Student: The target is an MmcQ/YjbR family DNA-binding protein from Bacillota: MTFQETISAYIQERYQITPDFPFKKHPDYLVFRHPRNAKWFALIMPLDAQLLGATENKQLTILTVKLAPELIALLKNQPGYFPAYHMNKEHWLSLSEEIPLSQVFSFIDESYQRSY

The starting binder is a nanobody: QVQLVESGGGLVQAGGTLKLSCAASGSISDFSYMAWYRQAPGKQRELVASILRDDRTLYADSVKGRFTISKDNAENTLYLRMNSLKPEDTAVYYCKAELATLTGRVDYWGQGTQVTVSS

Folding the sequences together gives this model.
């Protein structure tokens, strides 16, 4: 299963939420939102790594989640993490599929709770 | 800048029907999400019904089966058809639209239309 499929399956099983595709010009970007208030808590975007500051011309699938600013400050310069792409960088953090799934799922759960 | 203007509210007897409209000043096909919210006196604003760009809908349990959300892209209008109205449906109803851009999410709200259901 791809990184996107794995995340989507986790969120469906845990929260019974399916994603929607709010970016008209980027139909492959997807968003998971709270049903009751429509707030976004997870975004999955296939991006050119150069848009994240990498020197290589490579496609990455990234997950962007809302986390505590203190945790973002600790993680944002570590391998596999990036300052949030287009989202508020103080409150959002982007990560790649090289991050262990157990951590990815924990961050999704924190983002869900912080966005509610 | 998008403006949303609600209409169609009013006074109706319990069991009656109303159809709310929300006219947008721009193309609603660009919105990722549109919704009706309501706020009764002394209560917090709550979701009534929503519709995504792909036409998936969601309804609050209290209105499921009685209310229908729809949109008309050609008329740039969102609708809420409300059947079997109850006094508990009395509230100001607000239209909401979401535009997703590369810089984030922009929400637009209408000013609301009053619905009053008498017993």
């Amino acid at each position: 299963m791809t990184f996107q499929e794995t995340i989507s399956a986790y969120i469906q099983e845990r929260y019974q939420i399916t994603p929607d595709f709010p970016f008209k010009k980027h139909p492959d970007y997807l968003v998971f939102r709270h049903p009751r208030n429509a707030k976004w808590f997870a975004l999955i975007m296939p991006l050119d790594a150069q848009l994240l500051g990498a020197t290589e011309n490579k496609q990455l699938t990234i997950l962007t989640v809302k986390l505590a600013p203190e945790l973002i400050a600790l993680l944002k310069n570590q391998p596999g993490y990036f300052p949030a792409y287009h989202m508020n960088k103080e409150h959002w953090l982007s990560l790649s599929e090289e991050i262990p799934l157990s951590q990815v799922f924990s961050f999704i759960d924190e983002s869900y709770q912080r966005s509610y | 800048q998008v403006q949303l203007v609600e209409s169609g509210g009013g006074l109706v007897q319990a069991g009656g029907t109303l159809k709310l409209s929300c006219a947008a000043s721009g193309s609603i096909s660009d919105f990722s999400y549109m919704a009706w919210y309501r706020q009764a006196p002394g209560k917090q604003r709550e979701l009534v019904a929503s519709i995504l760009r792909d036409d998936r809908t969601l309804y609050a349990d209290s209105v499921k089966g009685r209310f229908t959300i729809s949109k008309d892209n050609a008329e740039n209008t969102l609708y809420l058809r409300m059947n079997s109205l109850k006094p508990e449906d009395t509230a100001v109803y607000y239209c909401k639209a979401e535009l997703a851009t590369l810089t984030g999410r922009v929400d637009y709200w209408g000013q609301g239309t009053q619905v009053t259901v008498s017993s």

Where do they meet?

Tutor: Mostly on target loops spanning Thr18 to Tyr29, Pro35 to Trp40 and Tyr85 to Met87, plus Arg33 on a strand. Nanobody numbering is simply sequential. All structures and outcomes here are computed, not measured.

Student: The first round is L102E/T103E, in CDR3. Leu102 rests against the target's His26 and His86, while Thr103 has no lasting contact. Would you expect this to help engagement?

Tutor: Yes, it is predicted to help, and becomes the running best. Glu102 hydrogen-bonds to target His26 and keeps a backbone bond to His86, which Glu103 grazes. The histidines may welcome acidic partners, though either substitution could be responsible.

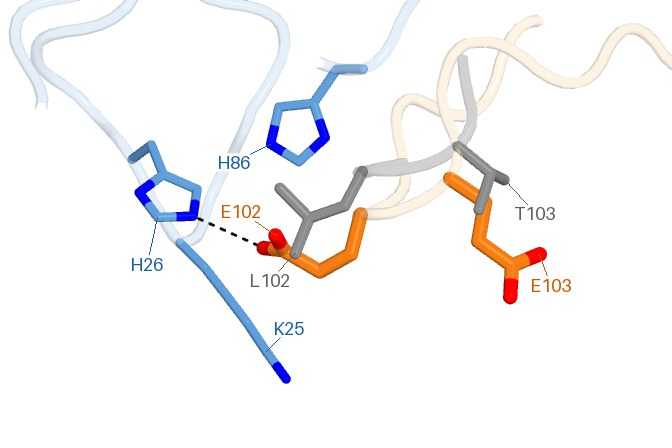
L102E/T103E near target His26 and His86, with old side chains gray, new ones orange and target residues blue. Only one of the repeated predictions is pictured each time, with dashes for its possible hydrogen bonds; some don't hold up in repeat predictions, and the text doesn't count them.

Student: Next is E98Y/G104N. Glu98 salt-bridges to target Arg33 and hydrogen-bonds to Trp40; Gly104 brushes His86. Does this variant hold on more tightly?

Tutor: Seemingly not; its predicted grip is far looser, with no reliable pose. Tyrosine cannot supply the charge pair, a plausible cause, although Asn104 may contribute.

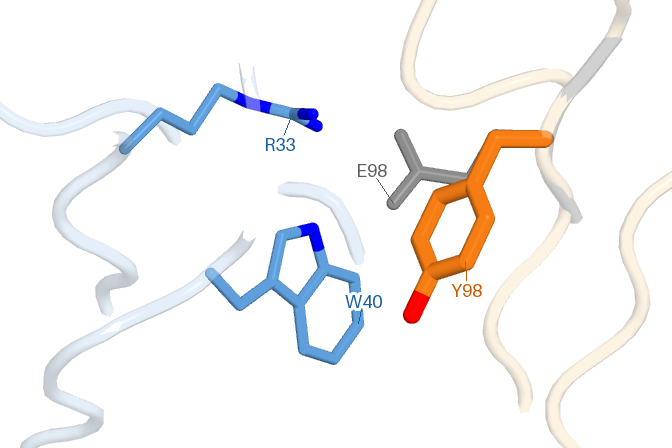
E98Y laid onto the earlier pose, beside target Arg33 and Trp40.

Student: Thr101 only skims target Phe23. Would T101V lose grip?

Tutor: No, the modelled grip stays about the same, so Thr101 remains. The similarly sized valine also skims Phe23, suggesting the hydroxyl matters little.

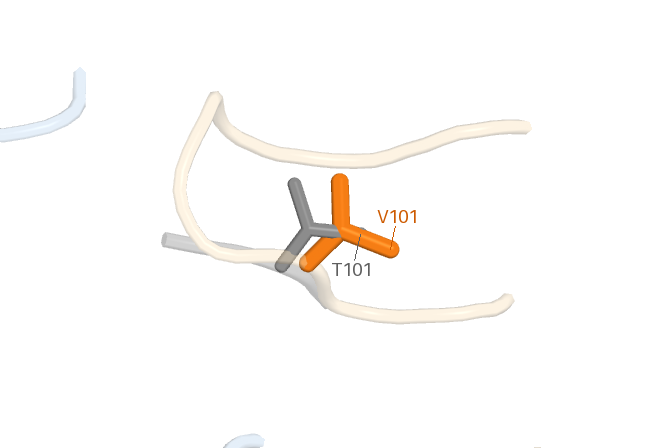
T101V, with no target residue close enough to draw.

Student: In CDR1, Ser29 grazes target Lys24 and Asp30 salt-bridges to it. Should S29Q/D30L help?

Tutor: No, it is expected to hinder engagement greatly. Both new residues merely brush Lys24, and binder Glu98 stops packing against target Trp40. Leaving the lysine without its acid is the likeliest cost.

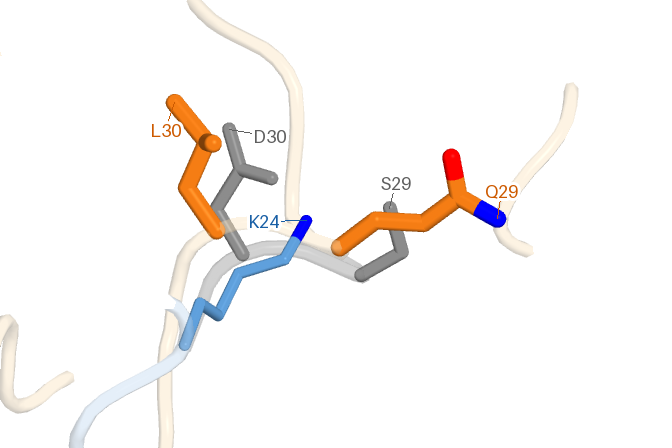
S29Q/D30L beside target Lys24.

Student: Binder Tyr33 lies against target Arg33 and Ala38. Does Y33L hold more tightly?

Tutor: Seemingly yes, by prediction, and it becomes the running best. Leucine keeps the Arg33 contact and gives up Ala38. A smaller hydrophobic group may fit more comfortably, but the contacts don't explain the gain.

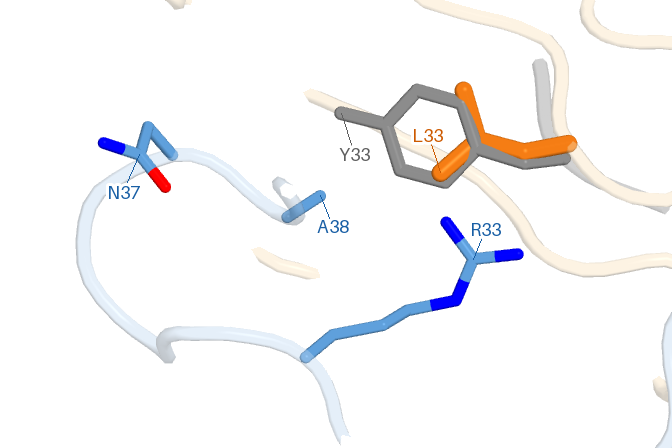
Y33L near target Arg33, Asn37 and Ala38.

Student: S29K/E98W changes the serine near target Lys24 and the glutamate paired with Arg33. Would it lose grip?

Tutor: Yes, severely in the prediction, and no dependable pose emerges. Both aromatic replacements of Glu98 accompany a collapse, which suggests its charge or slimmer shape matters. Lys29 might also repel Lys24.

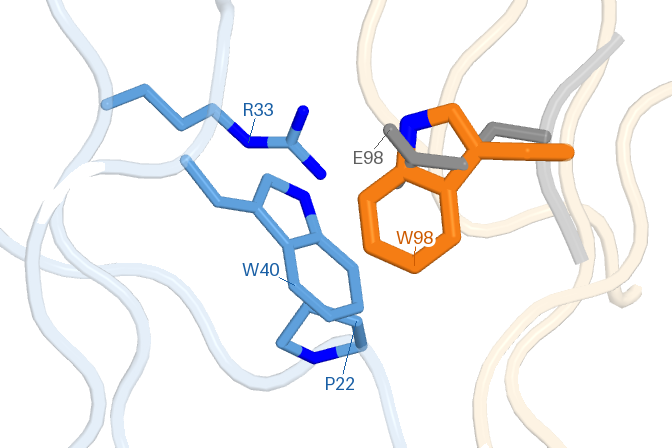
E98W laid onto the earlier pose, near target Pro22, Arg33 and Trp40.

Student: Arg56, in CDR2, hydrogen-bonds to the backbone of target Thr18 and Pro19; Glu103 grazes His86. Would you expect R56Y/E103N to help?

Tutor: No, predicted engagement is far poorer. Tyr56 finds no stable contact, while Asn103 still grazes His86. Arginine's long, flexible hydrogen-bond donor probably reaches backbone oxygens that tyrosine cannot.

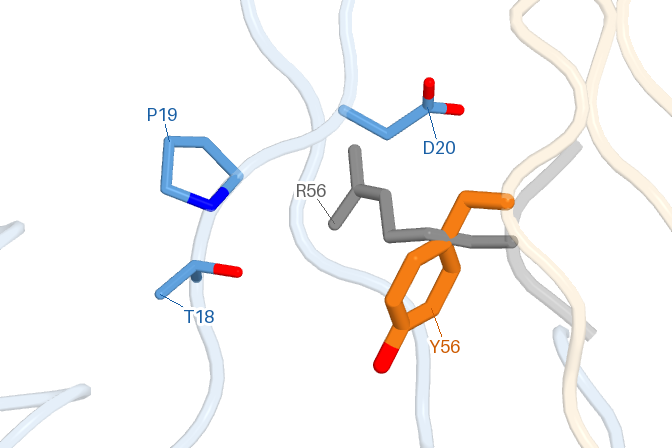
R56Y near target Thr18, Pro19 and Asp20.

Student: Ser32 sits against target Pro22, and Glu102 bonds to His26 and His86. Does S32Y/E102D hold tighter?

Tutor: Seemingly not; the computed grip loosens drastically and the pose is uncertain. Tyrosine may be too large beside Pro22, or aspartate too short to reach His26.

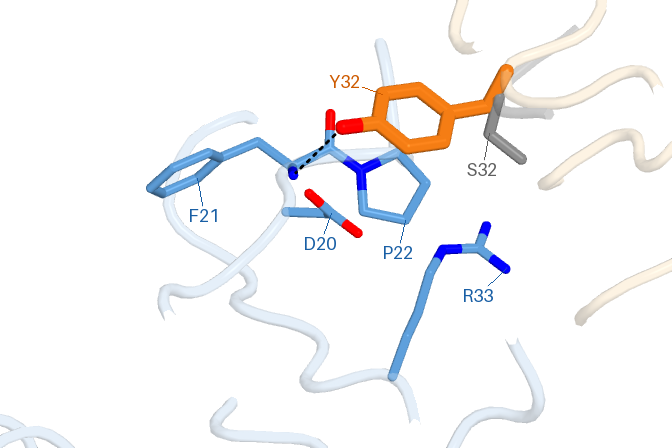
S32Y near target Asp20, Phe21, Pro22 and Arg33.

Student: Arg53 hydrogen-bonds to the backbone of target Phe21 and Pro22 and leans on Lys24; Glu103 still brushes His86. Would R53F/E103V lose grip?

Tutor: Yes, a large loss is predicted. Phe53 only skims Lys24, and Val103 skims His86. Phenylalanine's ring cannot donate those hydrogen bonds, probably the main cost.

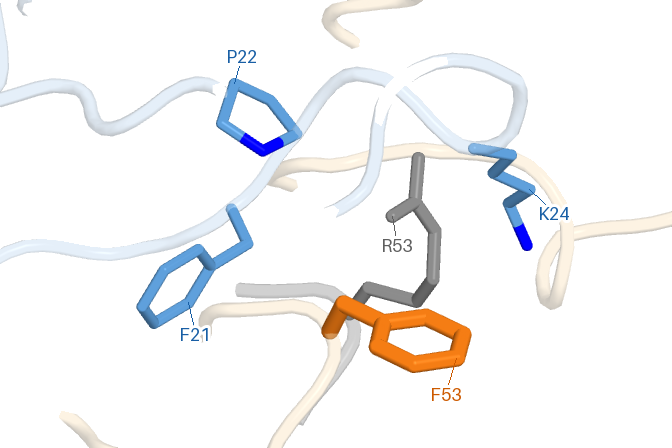
R53F near target Phe21, Pro22 and Lys24.

Student: Now E102L/R105P. Glu102 bonds to target His26 and His86, and Arg105 lies against Trp40. Should this help?

Tutor: Yes, it should, and this predicted gain makes it the running best. The restored Leu102 nestles among target Phe23, His26, Tyr29 and His86, and Pro105 rests on Trp40. Binder Glu103 gains a hydrogen bond to His86, while Glu98 loses its own to Trp40. Leucine suits those rings and proline may stiffen CDR3, though neither is tested alone. So the first round's gain may have owed more to Glu103.

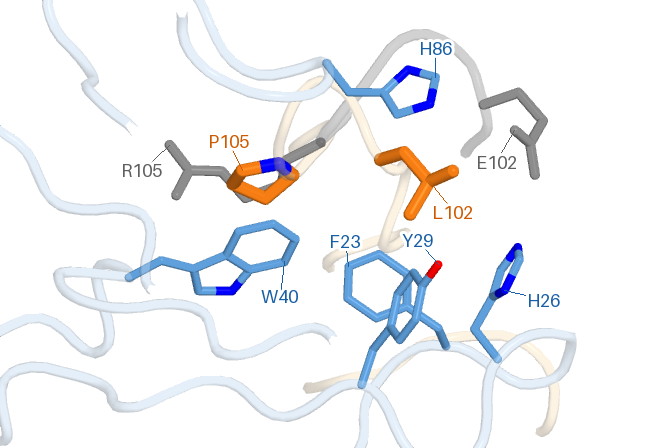
E102L/R105P, with the old binder laid onto the new pose, near target Phe23, His26, Tyr29, Trp40 and His86.

Student: Leu52 touches target Asp20 and Arg33; Ala100 fits against Pro22, Phe23 and Trp40. Does L52N/A100V hold more tightly?

Tutor: Seemingly not; its modelled grip loosens. Asn52 hydrogen-bonds to Asp20 but leaves Arg33, and binder Asp54 comes unfavorably near Asp20. Val100 keeps alanine's partners, yet Leu102 loses Phe23, His26 and Tyr29, perhaps because the extra bulk shifts CDR3.

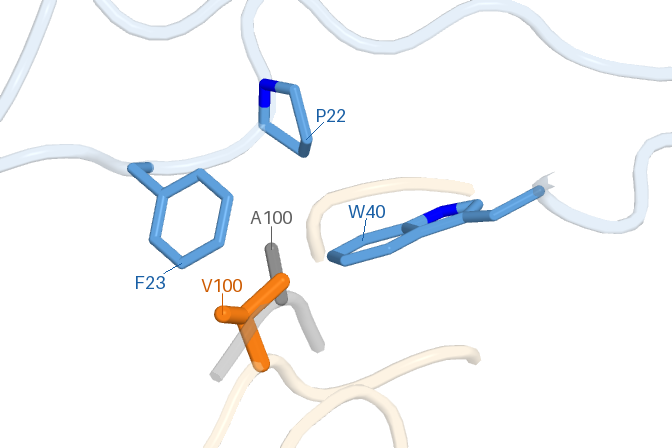
A100V against target Pro22, Phe23 and Trp40.

Student: L52K/R53W replaces that same leucine and the arginine bonded to target Phe21 and Pro22. Would it lose grip?

Tutor: Yes, its grip is predicted to loosen. Lys52 and binder Arg56 both salt-bridge to target Asp20, but position 52 again leaves Arg33. Trp53 bonds to Phe21 without Pro22, and Leu102 slips off His26. The new charge pairs apparently don't repay these losses.

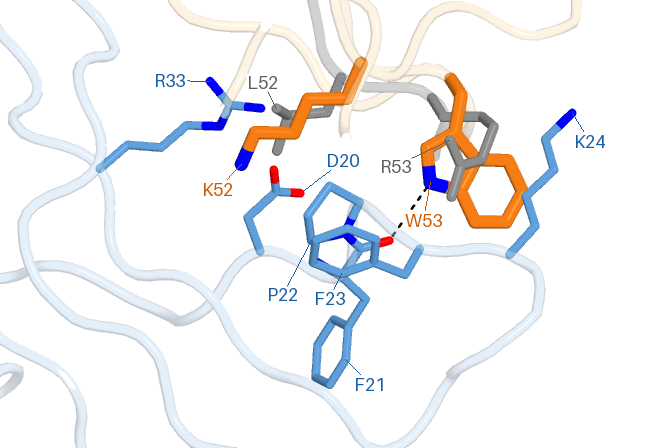
L52K/R53W near target Asp20, Phe21, Pro22, Lys24 and Arg33.

Student: Ser29 brushes target Lys24, and Thr101 brushes Phe23 and Trp40. Would you expect S29D/T101R to help?

Tutor: No, predicted engagement seems unaffected, and the running best stands. Asp29 salt-bridges to Lys24, perhaps redundantly given binder Asp30. Arg101 stays as peripheral as threonine.

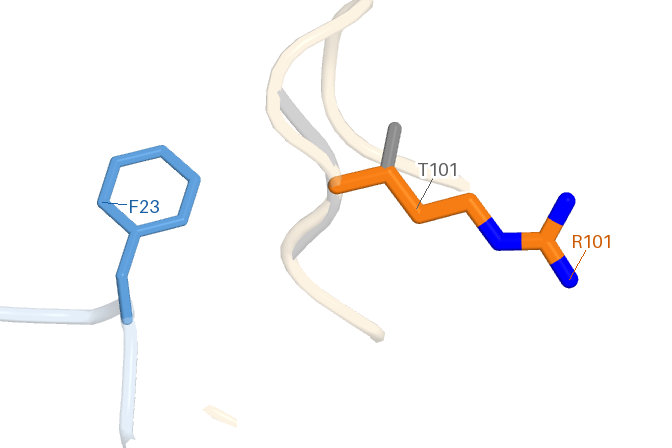
T101R near target Phe23.

Student: Arg56 now bonds to the backbone of target Pro19, and Gly104 grazes Trp40 and Met87. Does R56Y/G104I hold tighter?

Tutor: Seemingly not; the expected grip is far weaker. Neither new residue keeps a lasting contact, and binder Leu52 leaves target Arg33. A second large drop with Tyr56 points toward the arginine, though glycine's flexibility could matter too.

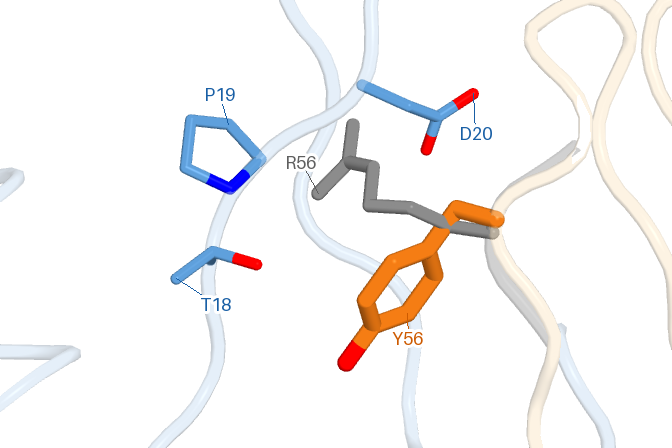
R56Y beside target Thr18, Pro19 and Asp20.

Student: Ser32 meets target Pro22, and Leu58 meets Pro35. Would S32K/L58M lose grip?

Tutor: Yes, sharply by prediction, with no trustworthy pose. Leucine to methionine is mild, so I suspect Lys32. Like tyrosine, it may overcrowd the space by Pro22.

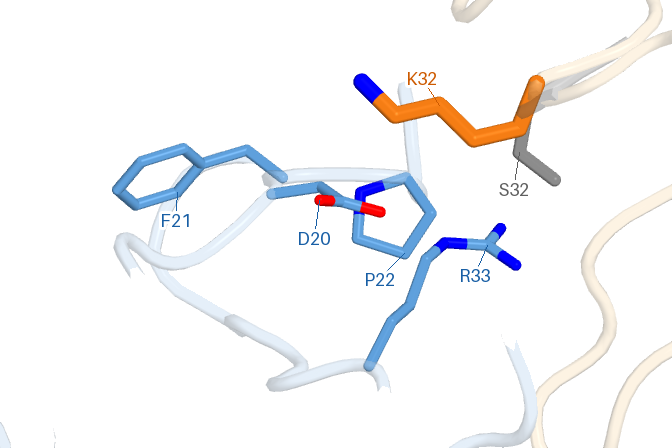
S32K near target Asp20, Phe21, Pro22 and Arg33.

Student: Binder Leu33 presses on target Arg33, and Glu103 hydrogen-bonds to His86. Should L33M/E103F help?

Tutor: No, it is predicted to hinder engagement. Met33 only grazes Arg33 and Ala38, while Phe103 trades the hydrogen bond for packing against His86. Either change could account for the decline.

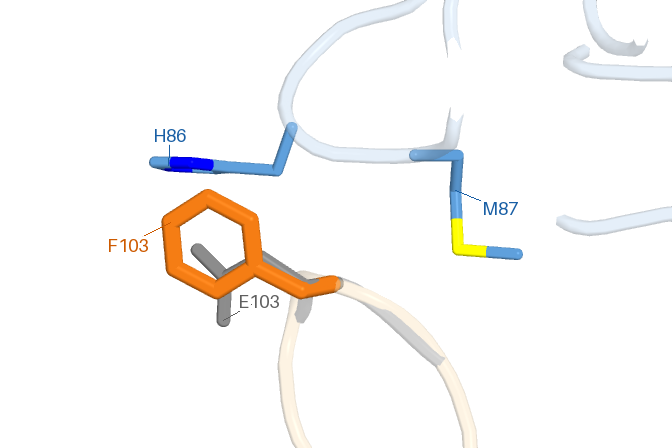
E103F near target His86 and Met87.

Student: Leu58 rests on target Pro35, and Thr101 skims Phe23 and Trp40. Does L58E/T101S hold more tightly?

Tutor: Seemingly not; its computed grip stays similar, and neither substitution is kept. Glu58 leaves Pro35, Ser101 behaves like threonine, and binder Glu103 adds packing against His86. The Pro35 contact looks dispensable.

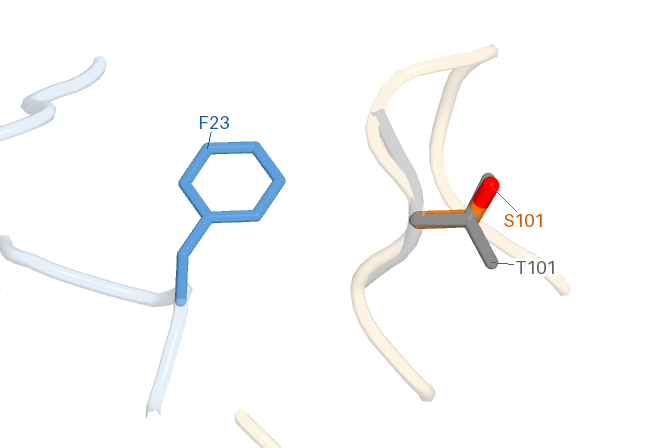
T101S near target Phe23.

Student: Which design comes out best overall?

Tutor: The one from round ten, carrying Y33L/T103E/R105P, with position 102 back to leucine. It has a confidently modelled interface and is predicted to bind far better than the start: QVQLVESGGGLVQAGGTLKLSCAASGSISDFSLMAWYRQAPGKQRELVASILRDDRTLYADSVKGRFTISKDNAENTLYLRMNSLKPEDTAVYYCKAELATLEGPVDYWGQGTQVTVSS

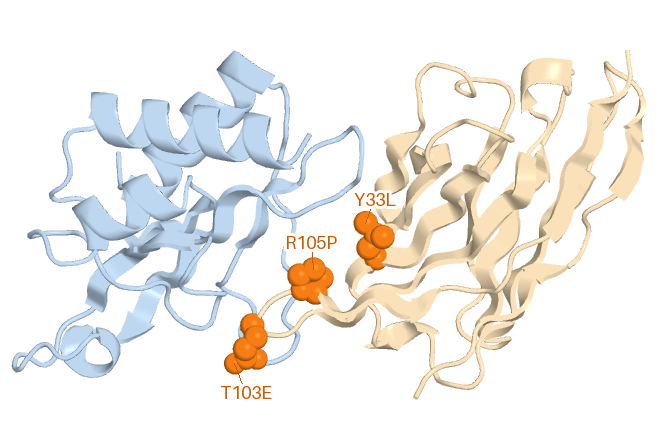
The final complex, target pale blue and binder pale orange, with side chains that differ from the start as orange spheres.

Student: So what does this target want from a binder?

Tutor: The predictions favor acids at binder positions 30 and 98, facing target Lys24 and Arg33, and arginines at 53 and 56, donating hydrogen bonds to the backbone between target Pro19 and Pro22. They favor small residues at 32 and 100 beside Pro22, and leucines at 33 and 52 against Arg33. In CDR3, they favor Leu102 among the target's aromatic rings, together with Glu103 bonding to His86 and Pro105 on Trp40. Position 101 is tolerant, and 58 appears so.

They disfavor bulk at 32, aromatics at 53, 56 or 98, and giving up packing just to add a polar contact. Most of these lessons come from paired substitutions, so each position's share remains an inference.